Q: What is the target, and where does the binder sit?

A: It is an N-acyl amino acid synthase FeeM catalytic core domain-containing protein from Nitrosomonas sp., possibly just one domain of it. A 65-residue minibinder lies against a largely helical site with both hydrophobic and polar side chains. All structures here are modeled, and the binding effects estimated from them have not been tested experimentally.

Q: Here is the target sequence: MYTINHNKTIEIVNFLLERYCSLGYPVDIKETTKVLSLSKDDVLISGVCIDNATDGRIFPYTVMDNFLEELMCGESCCSVGRFVGNSKMTLKDIVFFWSYIHQFMLSEGITRLLSTATERHARHYSNLLNWEIYSAPIYIPEYRVRARLLKYDLKQF

And here is the starting binder: MEDKVTKKQVKVVMYLLQLQKKYGISNKKFEEARDKVFSTPDEKLDKLAKKIKKKFKKLHEESLQ

Predicted complex (target, then binder):
């Protein structure tokens, strides 16, 4: 049974930070950051951070800023980051969580989602979840990694 | 083991998300369709996807009044 939690409990925050620390620098979780977590059979298996552009900067680095002006123009934007899962997370689990995130963002009036990911993760999100890879790889000095900017359009017709 | 889904089932659900965007389908209707896809064997998925698309398109047309 799946349970999605919107509360920023100590357990959920530690789950996200510990997994991101293994990949590089920890990413700051602001008070305005929405944190969603997925539990399966009462076991925490995944989490995601969502930052709304109306609450300030959506990425803690500036190298993407030139792209952000054009991508945010006329849009209501959130970043989706720290989308991590444990090694037991299945395709069904991923689809369930992503479907929920998609629907939640639509209900919030968001028209465009933005994210950055390394090449491997960017291709995974593109192939599995239909995100568009928007940029070439760009070096992020703060994390000492190359990442690609991804976008996902939520507009309804 | 019983909660396993196939790659084809996943691709159909991703297609349904695109249809949800295109036709403005409610979350409830999407979730019902998703659950149906996950309970449908791969050899029947093409027919099911066509049926769902037709239903979503009809719901969209009704909403344009």
């Amino acid at each position: 049974m799946y349970t999605i939690n919107h509360n920023k409990t100590i357990e959920i925050v530690n789950f996200l930070l510990e997994r991101y620390c293994s990949l590089g620098y920890p990413v700051d979780i602001k008070e305005t950051t929405k944190v969603l977590s997925l539990s399966k059979d009462d076991v925490l298996i995944s989490g995601v951070c969502i930052d709304n552009a109306t609450d300030g900067r959506i990425f803690p680095y500036t190298v993407m800023d030139n792209f952000l002006e054009e991508l945010m123009c006329g849009e209501s934007c959130c970043s989706v980051g720290r989308f991590v899962g444990n090694s037991k997370m299945t395709l069904k689990d991923i689809v369930f969580f992503w479907s929920y995130i998609h629907q939640f963002m639509l209900s919030e009036g968001i028209t465009r989602l933005l994210s950055t990911a390394t090449e491997r993760h960017a291709r995974h999100y593109s192939n599995l979840l239909n995100w568009e890879i928007y940029s070439a790889p760009i070096y992020i000095p703060e994390y000492r990694v190359r990442a690609r900017l991804l976008k996902y359009d939520l507009k309804q017709f | 083991m019983e909660d396993k889904v196939t790659k084809k089932q996943v691709k159909v659900v991703m297609y349904l998300l695109q249809l949800q965007k295109k036709y403005g389908i409610s979350n409830k209707k999407f979730e019902e369709a998703r659950d149906k896809v996950f309970s449908t064997p791969d050899e029947k998925l093409d027919k099911l996807a066509k049926k769902i698309k037709k239903k979503f398109k009809k719901l969209h047309e009704e909403s344009l009044q």

How do they meet?

A: Binder V5, in a loop, rests on target L91 and K92. From the binder's first helix, V10, V13 and M14 gather around target V95, L17 meets target H102, and K21 hydrogen-bonds to the backbone of target D153. From its second helix, N27, F30 and F38 line a target stretch from Q103 to K92.

Q: The first round is K7E. What happens?

A: Binder K7, in the first helix, has no steady contact with the target. The variant is a better predicted binder and becomes the parent sequence. E7 only grazes target L128, while binder K21 gains contacts with target L154 and K155. The charge reversal may subtly reposition the helix, but the local contacts explain little.

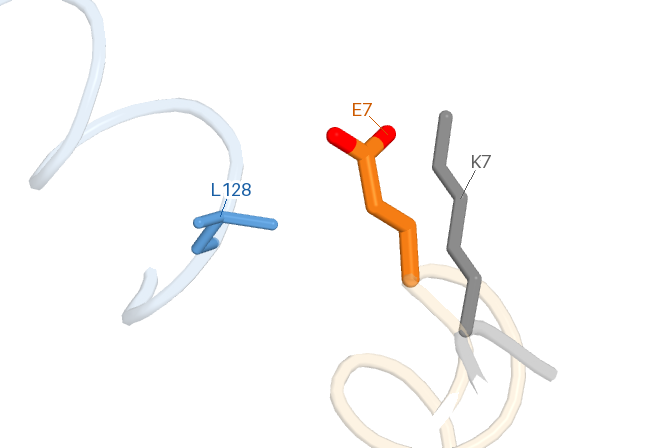
Binder mutation K7E beside target L128, with the old side chain gray, the new one orange and target residues blue. These views use one predicted model apiece and draw its polar contacts as dashes; a bond that most other predictions lack is treated as absent in the text.

Q: What about F38Q?

A: F38, in the second helix, lies against target K92 and V95. Predicted binding is far weaker with glutamine, and the parent sequence stays. No reliable pose emerges. A polar amide probably cannot replace a ring covering valine and the hydrocarbon stem of lysine.

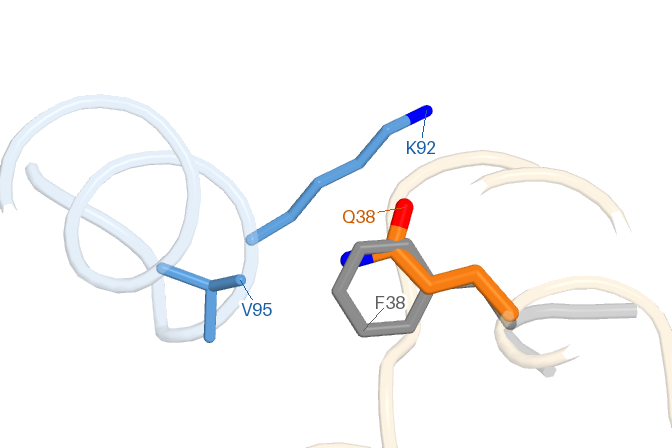
Binder mutation F38Q with target K92 and V95.

Q: And E7K+L17K?

A: In the first helix, E7 grazes target L128 and L17 rests on target S99 and H102. The pair is predicted to be very harmful and is dropped, with no dependable placement for the binder. Since the starting design formed an interface with K7, the likelier cause is a charge replacing the packed leucine.

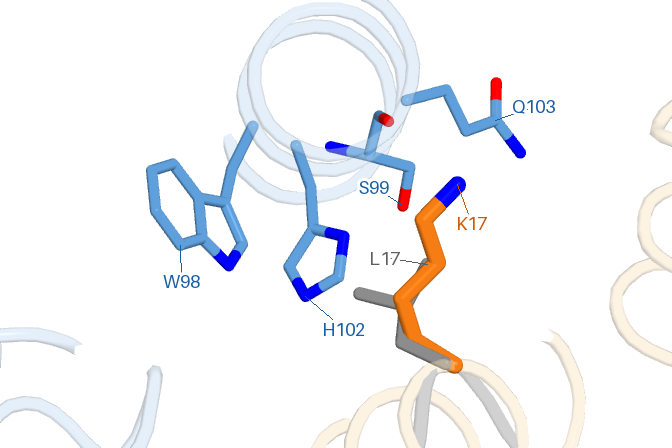
L17K overlaid on the earlier design's pose, with target W98, S99, H102 and Q103.

Q: What does K4D do?

A: K4, in the loop before the first helix, makes no lasting target contact. Predicted binding is stronger, and the mutation is carried forward. D4 nestles against target T90 and L91 and hydrogen-bonds to the backbone of L91 and K92, although binder D3 loses a salt bridge to target K40. Aspartate probably caps the start of the target helix, where backbone NH groups lack partners.

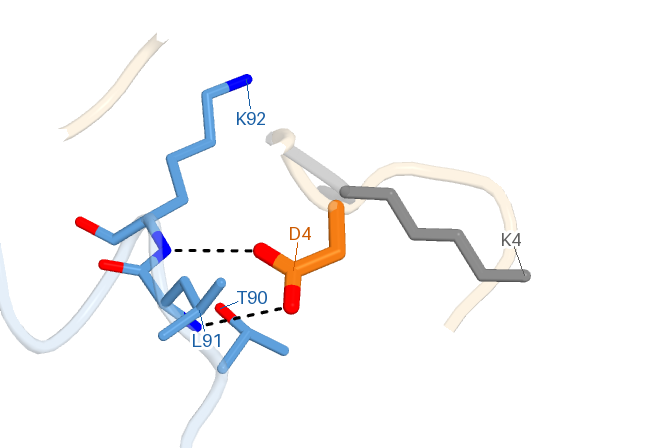
Binder mutation K4D with target T90, L91 and K92.

Q: How does V10A fare?

A: V10, in the first helix, touches target L91, V95 and L128. The mutation is predicted to be harmless but brings no clear gain, so it is not kept. A10 reaches only target L91, while binder F30 picks up target Q103. Valine's extra bulk appears dispensable.

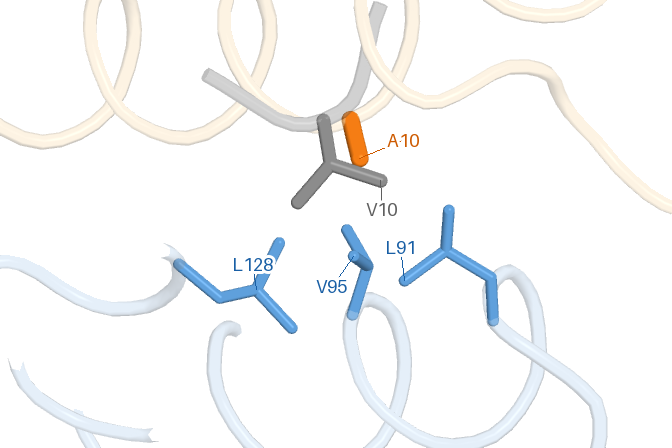
Binder mutation V10A with target L91, V95 and L128.

Q: What comes of R34Q+F38A?

A: In the second helix, R34 brushes target F96, and F38 covers target K92 and V95. This variant is a far poorer predicted binder and is set aside. Its pose is uncertain. Losing the ring could be enough, as F38Q suggests, but this round cannot separate the mutations.

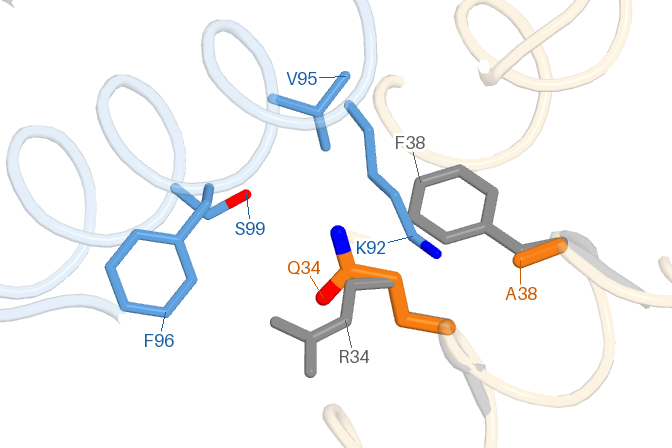
R34Q+F38A overlaid on the earlier design's pose, with target K92, V95, F96 and S99.

Q: What about E7L?

A: In the current parent sequence, E7 lightly touches target L91. Predicted binding is about the same, and glutamate stays. L7 only skims target L91 and L128, so this position seems too peripheral to reward a hydrophobic side chain.

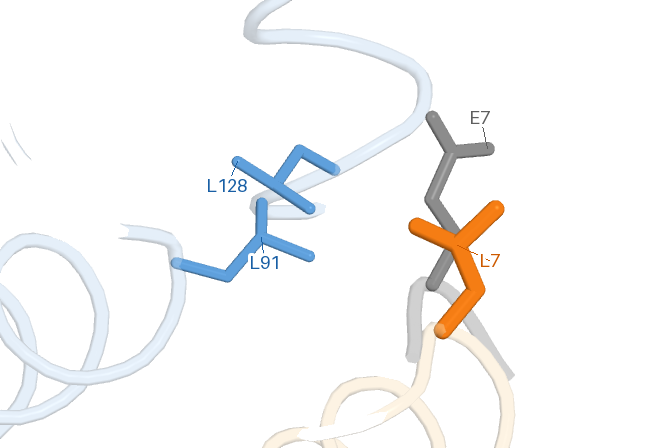
Binder mutation E7L with target L91 and L128.

Q: And K22M?

A: K22, in the first helix, just reaches target Q156 and F157. Methionine leaves predicted binding essentially unchanged and is not adopted. It has no consistent target contact, suggesting that those light touches contribute little.

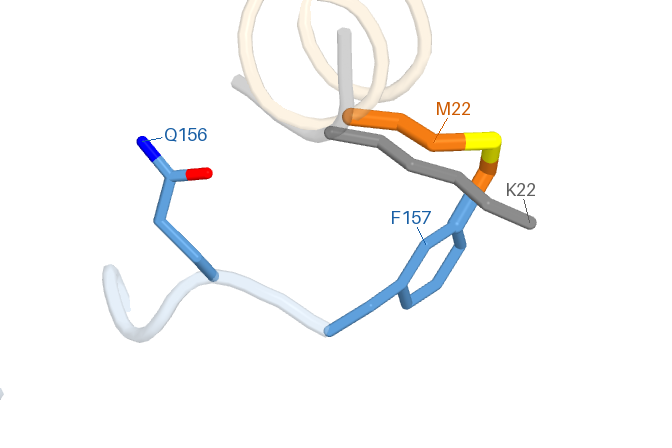
Binder mutation K22M with target Q156 and F157.

Q: What happens with V13I+R34I?

A: V13, in the first helix, sits against target V95, while R34 brushes target F96. Together the mutations are predicted to be very harmful, and neither is kept. The binder cannot be placed reliably. An extra carbon might crowd position 13, or position 34 might need arginine's reach and polarity; the pair does not distinguish these.

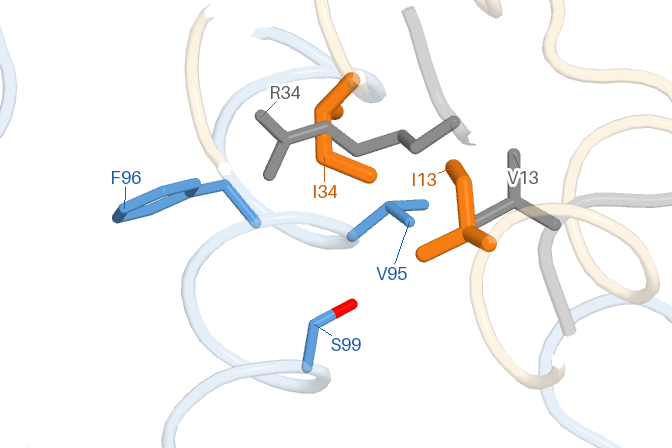
Binder mutations V13I+R34I with target V95, F96 and S99.

Q: How about F30D?

A: F30, in the second helix, lies over target S99. Aspartate makes a much poorer predicted binder, so phenylalanine remains. There is no trustworthy pose to inspect, but a short, charged side chain would plausibly lose packing and be costly to shield from water.

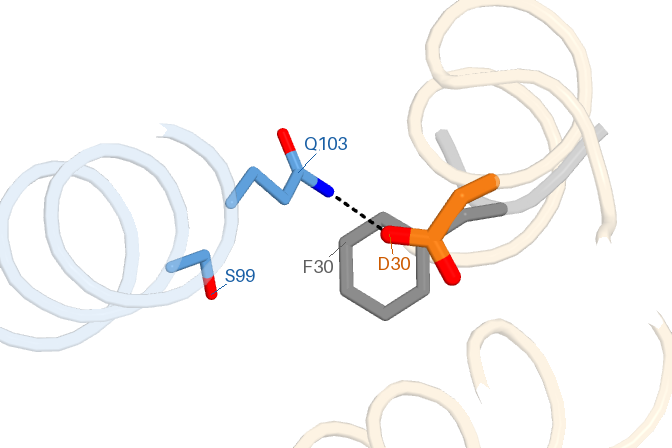
Binder mutation F30D with target S99 and Q103.

Q: What does L17I do?

A: L17 rests on target S99 and H102. Predicted binding is far weaker, and leucine is retained. No convincing complex is modeled. Isoleucine is equally large but branches nearer the backbone, so shape or helix preference probably matters here beyond hydrophobicity.

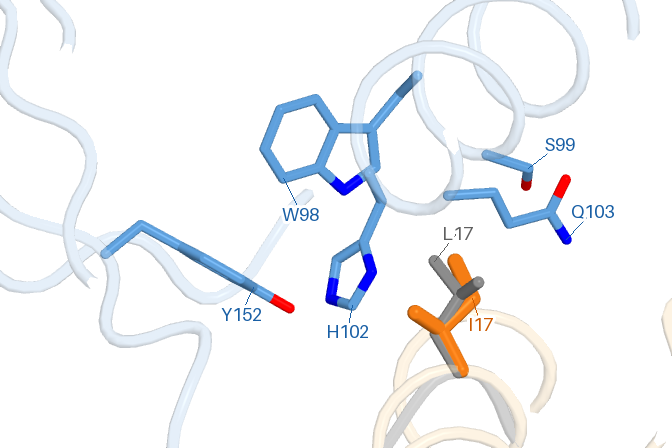
L17I overlaid on the earlier design's pose, with target W98, S99, H102, Q103 and Y152.

Q: And V5I?

A: Loop residue V5 contacts target L91 and K92. The mutation is predicted to be helpful and joins the parent sequence. I5 keeps both contacts and adds target V95. Elsewhere, binder K21 meets target H102, binder F30 meets target Q103, and binder R34 hydrogen-bonds to target S99. The added carbon may fill a small gap and settle both helices.

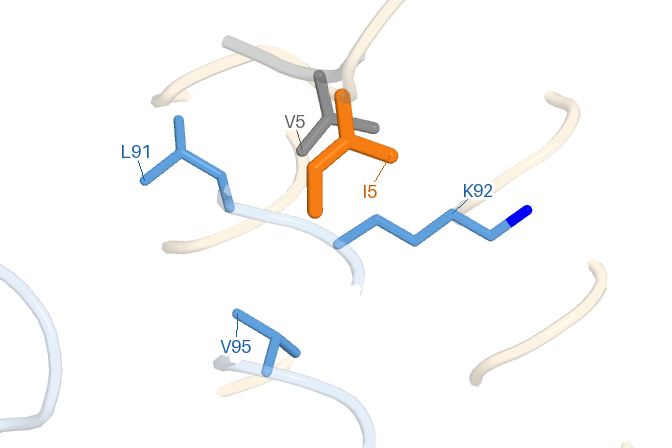
Binder mutation V5I with target L91, K92 and V95.

Q: How does V10A+E31N turn out?

A: V10 touches target L91, V95 and L128, while E31, in the second helix, grazes target Q103. The result is a better predicted binder, and both mutations are kept. A10 retains only target L91, N31 hydrogen-bonds to target Q103, and binder K21 loses target H102. The new amide pairing is the likelier source of the gain, since V10A alone is neutral, though in an earlier parent sequence.

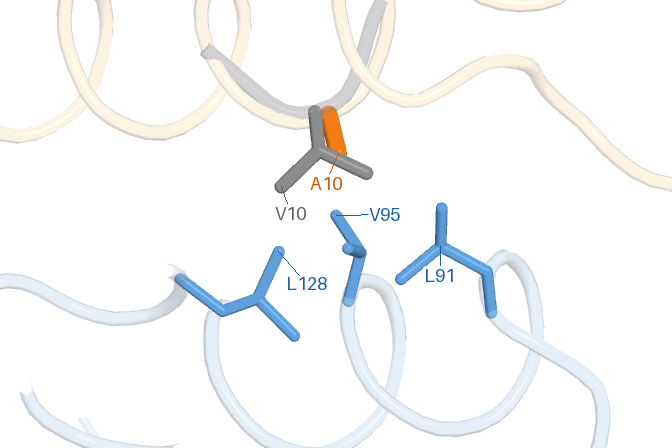
Binder mutation V10A with target L91, V95 and L128.

Q: What about I5F?

A: I5 fits against target L91, K92 and V95. With phenylalanine, predicted binding is much weaker, so isoleucine stays. F5 touches the same residues, and binder K21 and F38 even gain target H102 and F96, respectively. However, binder D4 loses its packing against target T90 and L91 and its hydrogen bond to the L91 backbone. The bulky ring probably displaces the neighboring helix cap.

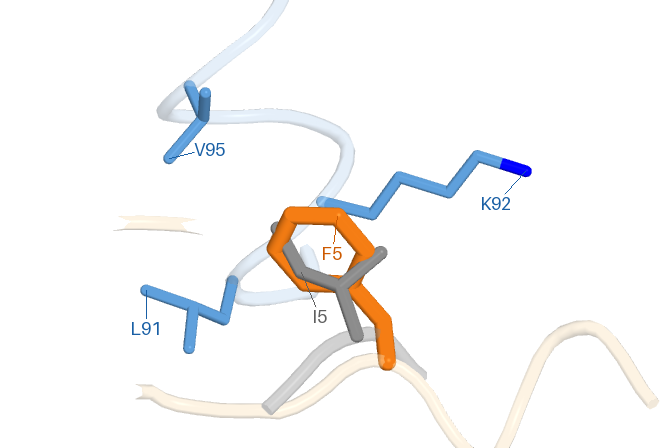
Binder mutation I5F with target L91, K92 and V95.

Q: What does R34I do by itself?

A: R34 now lies against target F96 and hydrogen-bonds to target S99. The mutation is predicted to be very harmful and is discarded. I34 makes no steady target contact, binder F30 loses target S99, and binder N31 loses its bond to target Q103. Arginine's length and polar tip seem to hold the second helix in place. This could also explain V13I+R34I, leaving V13I unresolved.

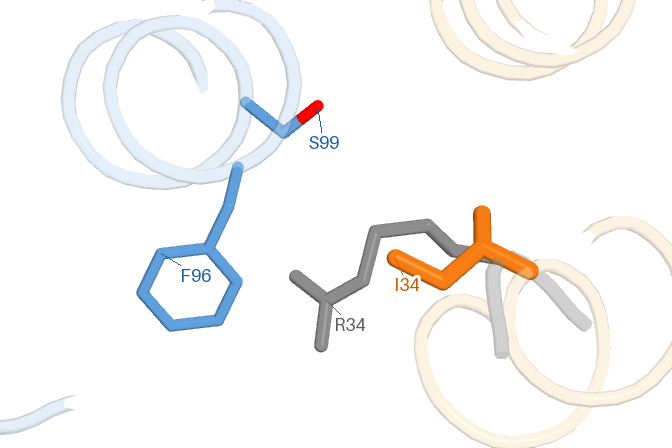
Binder mutation R34I with target F96 and S99.

Q: And D4F+I5V?

A: D4 touches target T90 and L91 and bonds to the backbone of L91 and K92; I5 contacts target L91, K92 and V95. The variant is a far poorer predicted binder, and the parent sequence stands. F4 has no stable contact, V5 reaches only target K92, and binder R34 loses its bond to target S99. Losing the cap and shrinking its neighbor probably both contribute.

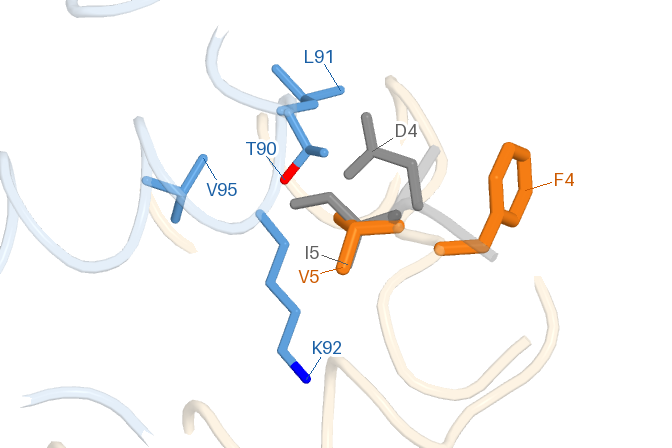
Binder mutations D4F+I5V with target T90, L91, K92 and V95.

Q: How does E2K fare?

A: Loop residue E2 forms a salt bridge with target K92. The reversal is predicted to be harmless, though without benefit, and is not kept. K2 has no persistent target contact. A salt bridge so near the chain's end may be too exposed and mobile to matter much.

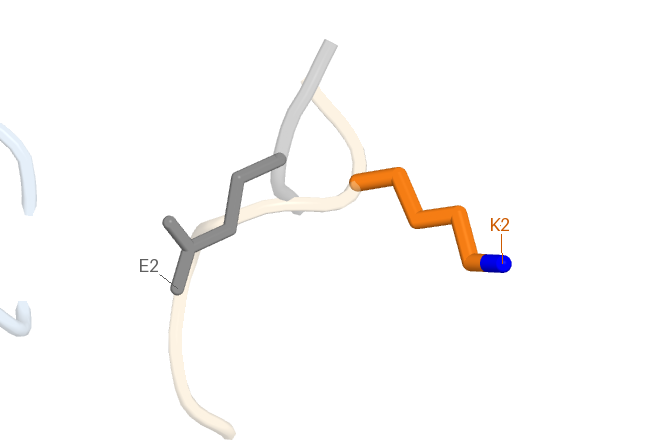
E2K with the old binder overlaid on the new pose and no target residue near enough to draw.

Q: Which design is best overall?

A: The one carrying K4D+V5I+K7E+V10A+E31N, a far better predicted binder than the start, with a confidently modeled interface. Its sequence is: MEDDITEKQAKVVMYLLQLQKKYGISNKKFNEARDKVFSTPDEKLDKLAKKIKKKFKKLHEESLQ

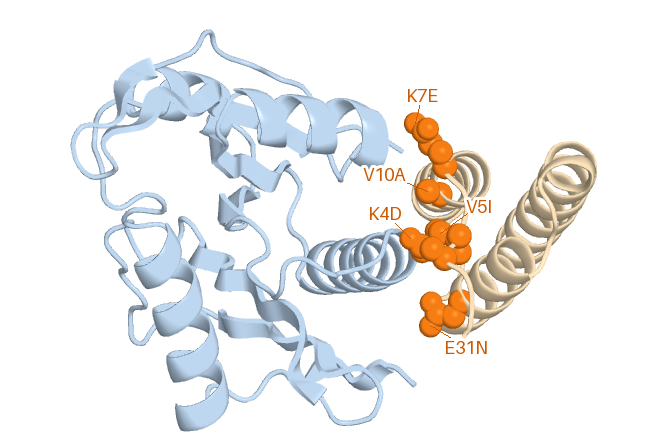
The whole final complex, with the target pale blue, the binder pale orange and side chains that differ from the start as orange spheres.

Q: What does this target want from a binder?

A: In the binder's loop, the predictions favor aspartate at position 4, bonding to the backbone of target L91 and K92, beside a medium-sized hydrophobic I5 that reaches target V95. On the helices, they favor leucine at 17 against target S99 and H102, and aromatic rings at 30, over target S99 and Q103, and at 38, over target K92 and V95. Long, polar R34 suits target F96 and S99, and N31 probably helps through target Q103. Binder V13, M14, Q18 and K21 also make contacts, but none is mutated alone.

Binder positions 2, 10 and 22 tolerate the substitutions tried, and position 7 does about as well with leucine as with glutamate, which is favored over lysine. The predictions argue against bulky rings in the loop at 5 and probably 4, isoleucine at 17 or 34, probably lysine at 17, and polar replacements for the phenylalanines at 30 and 38.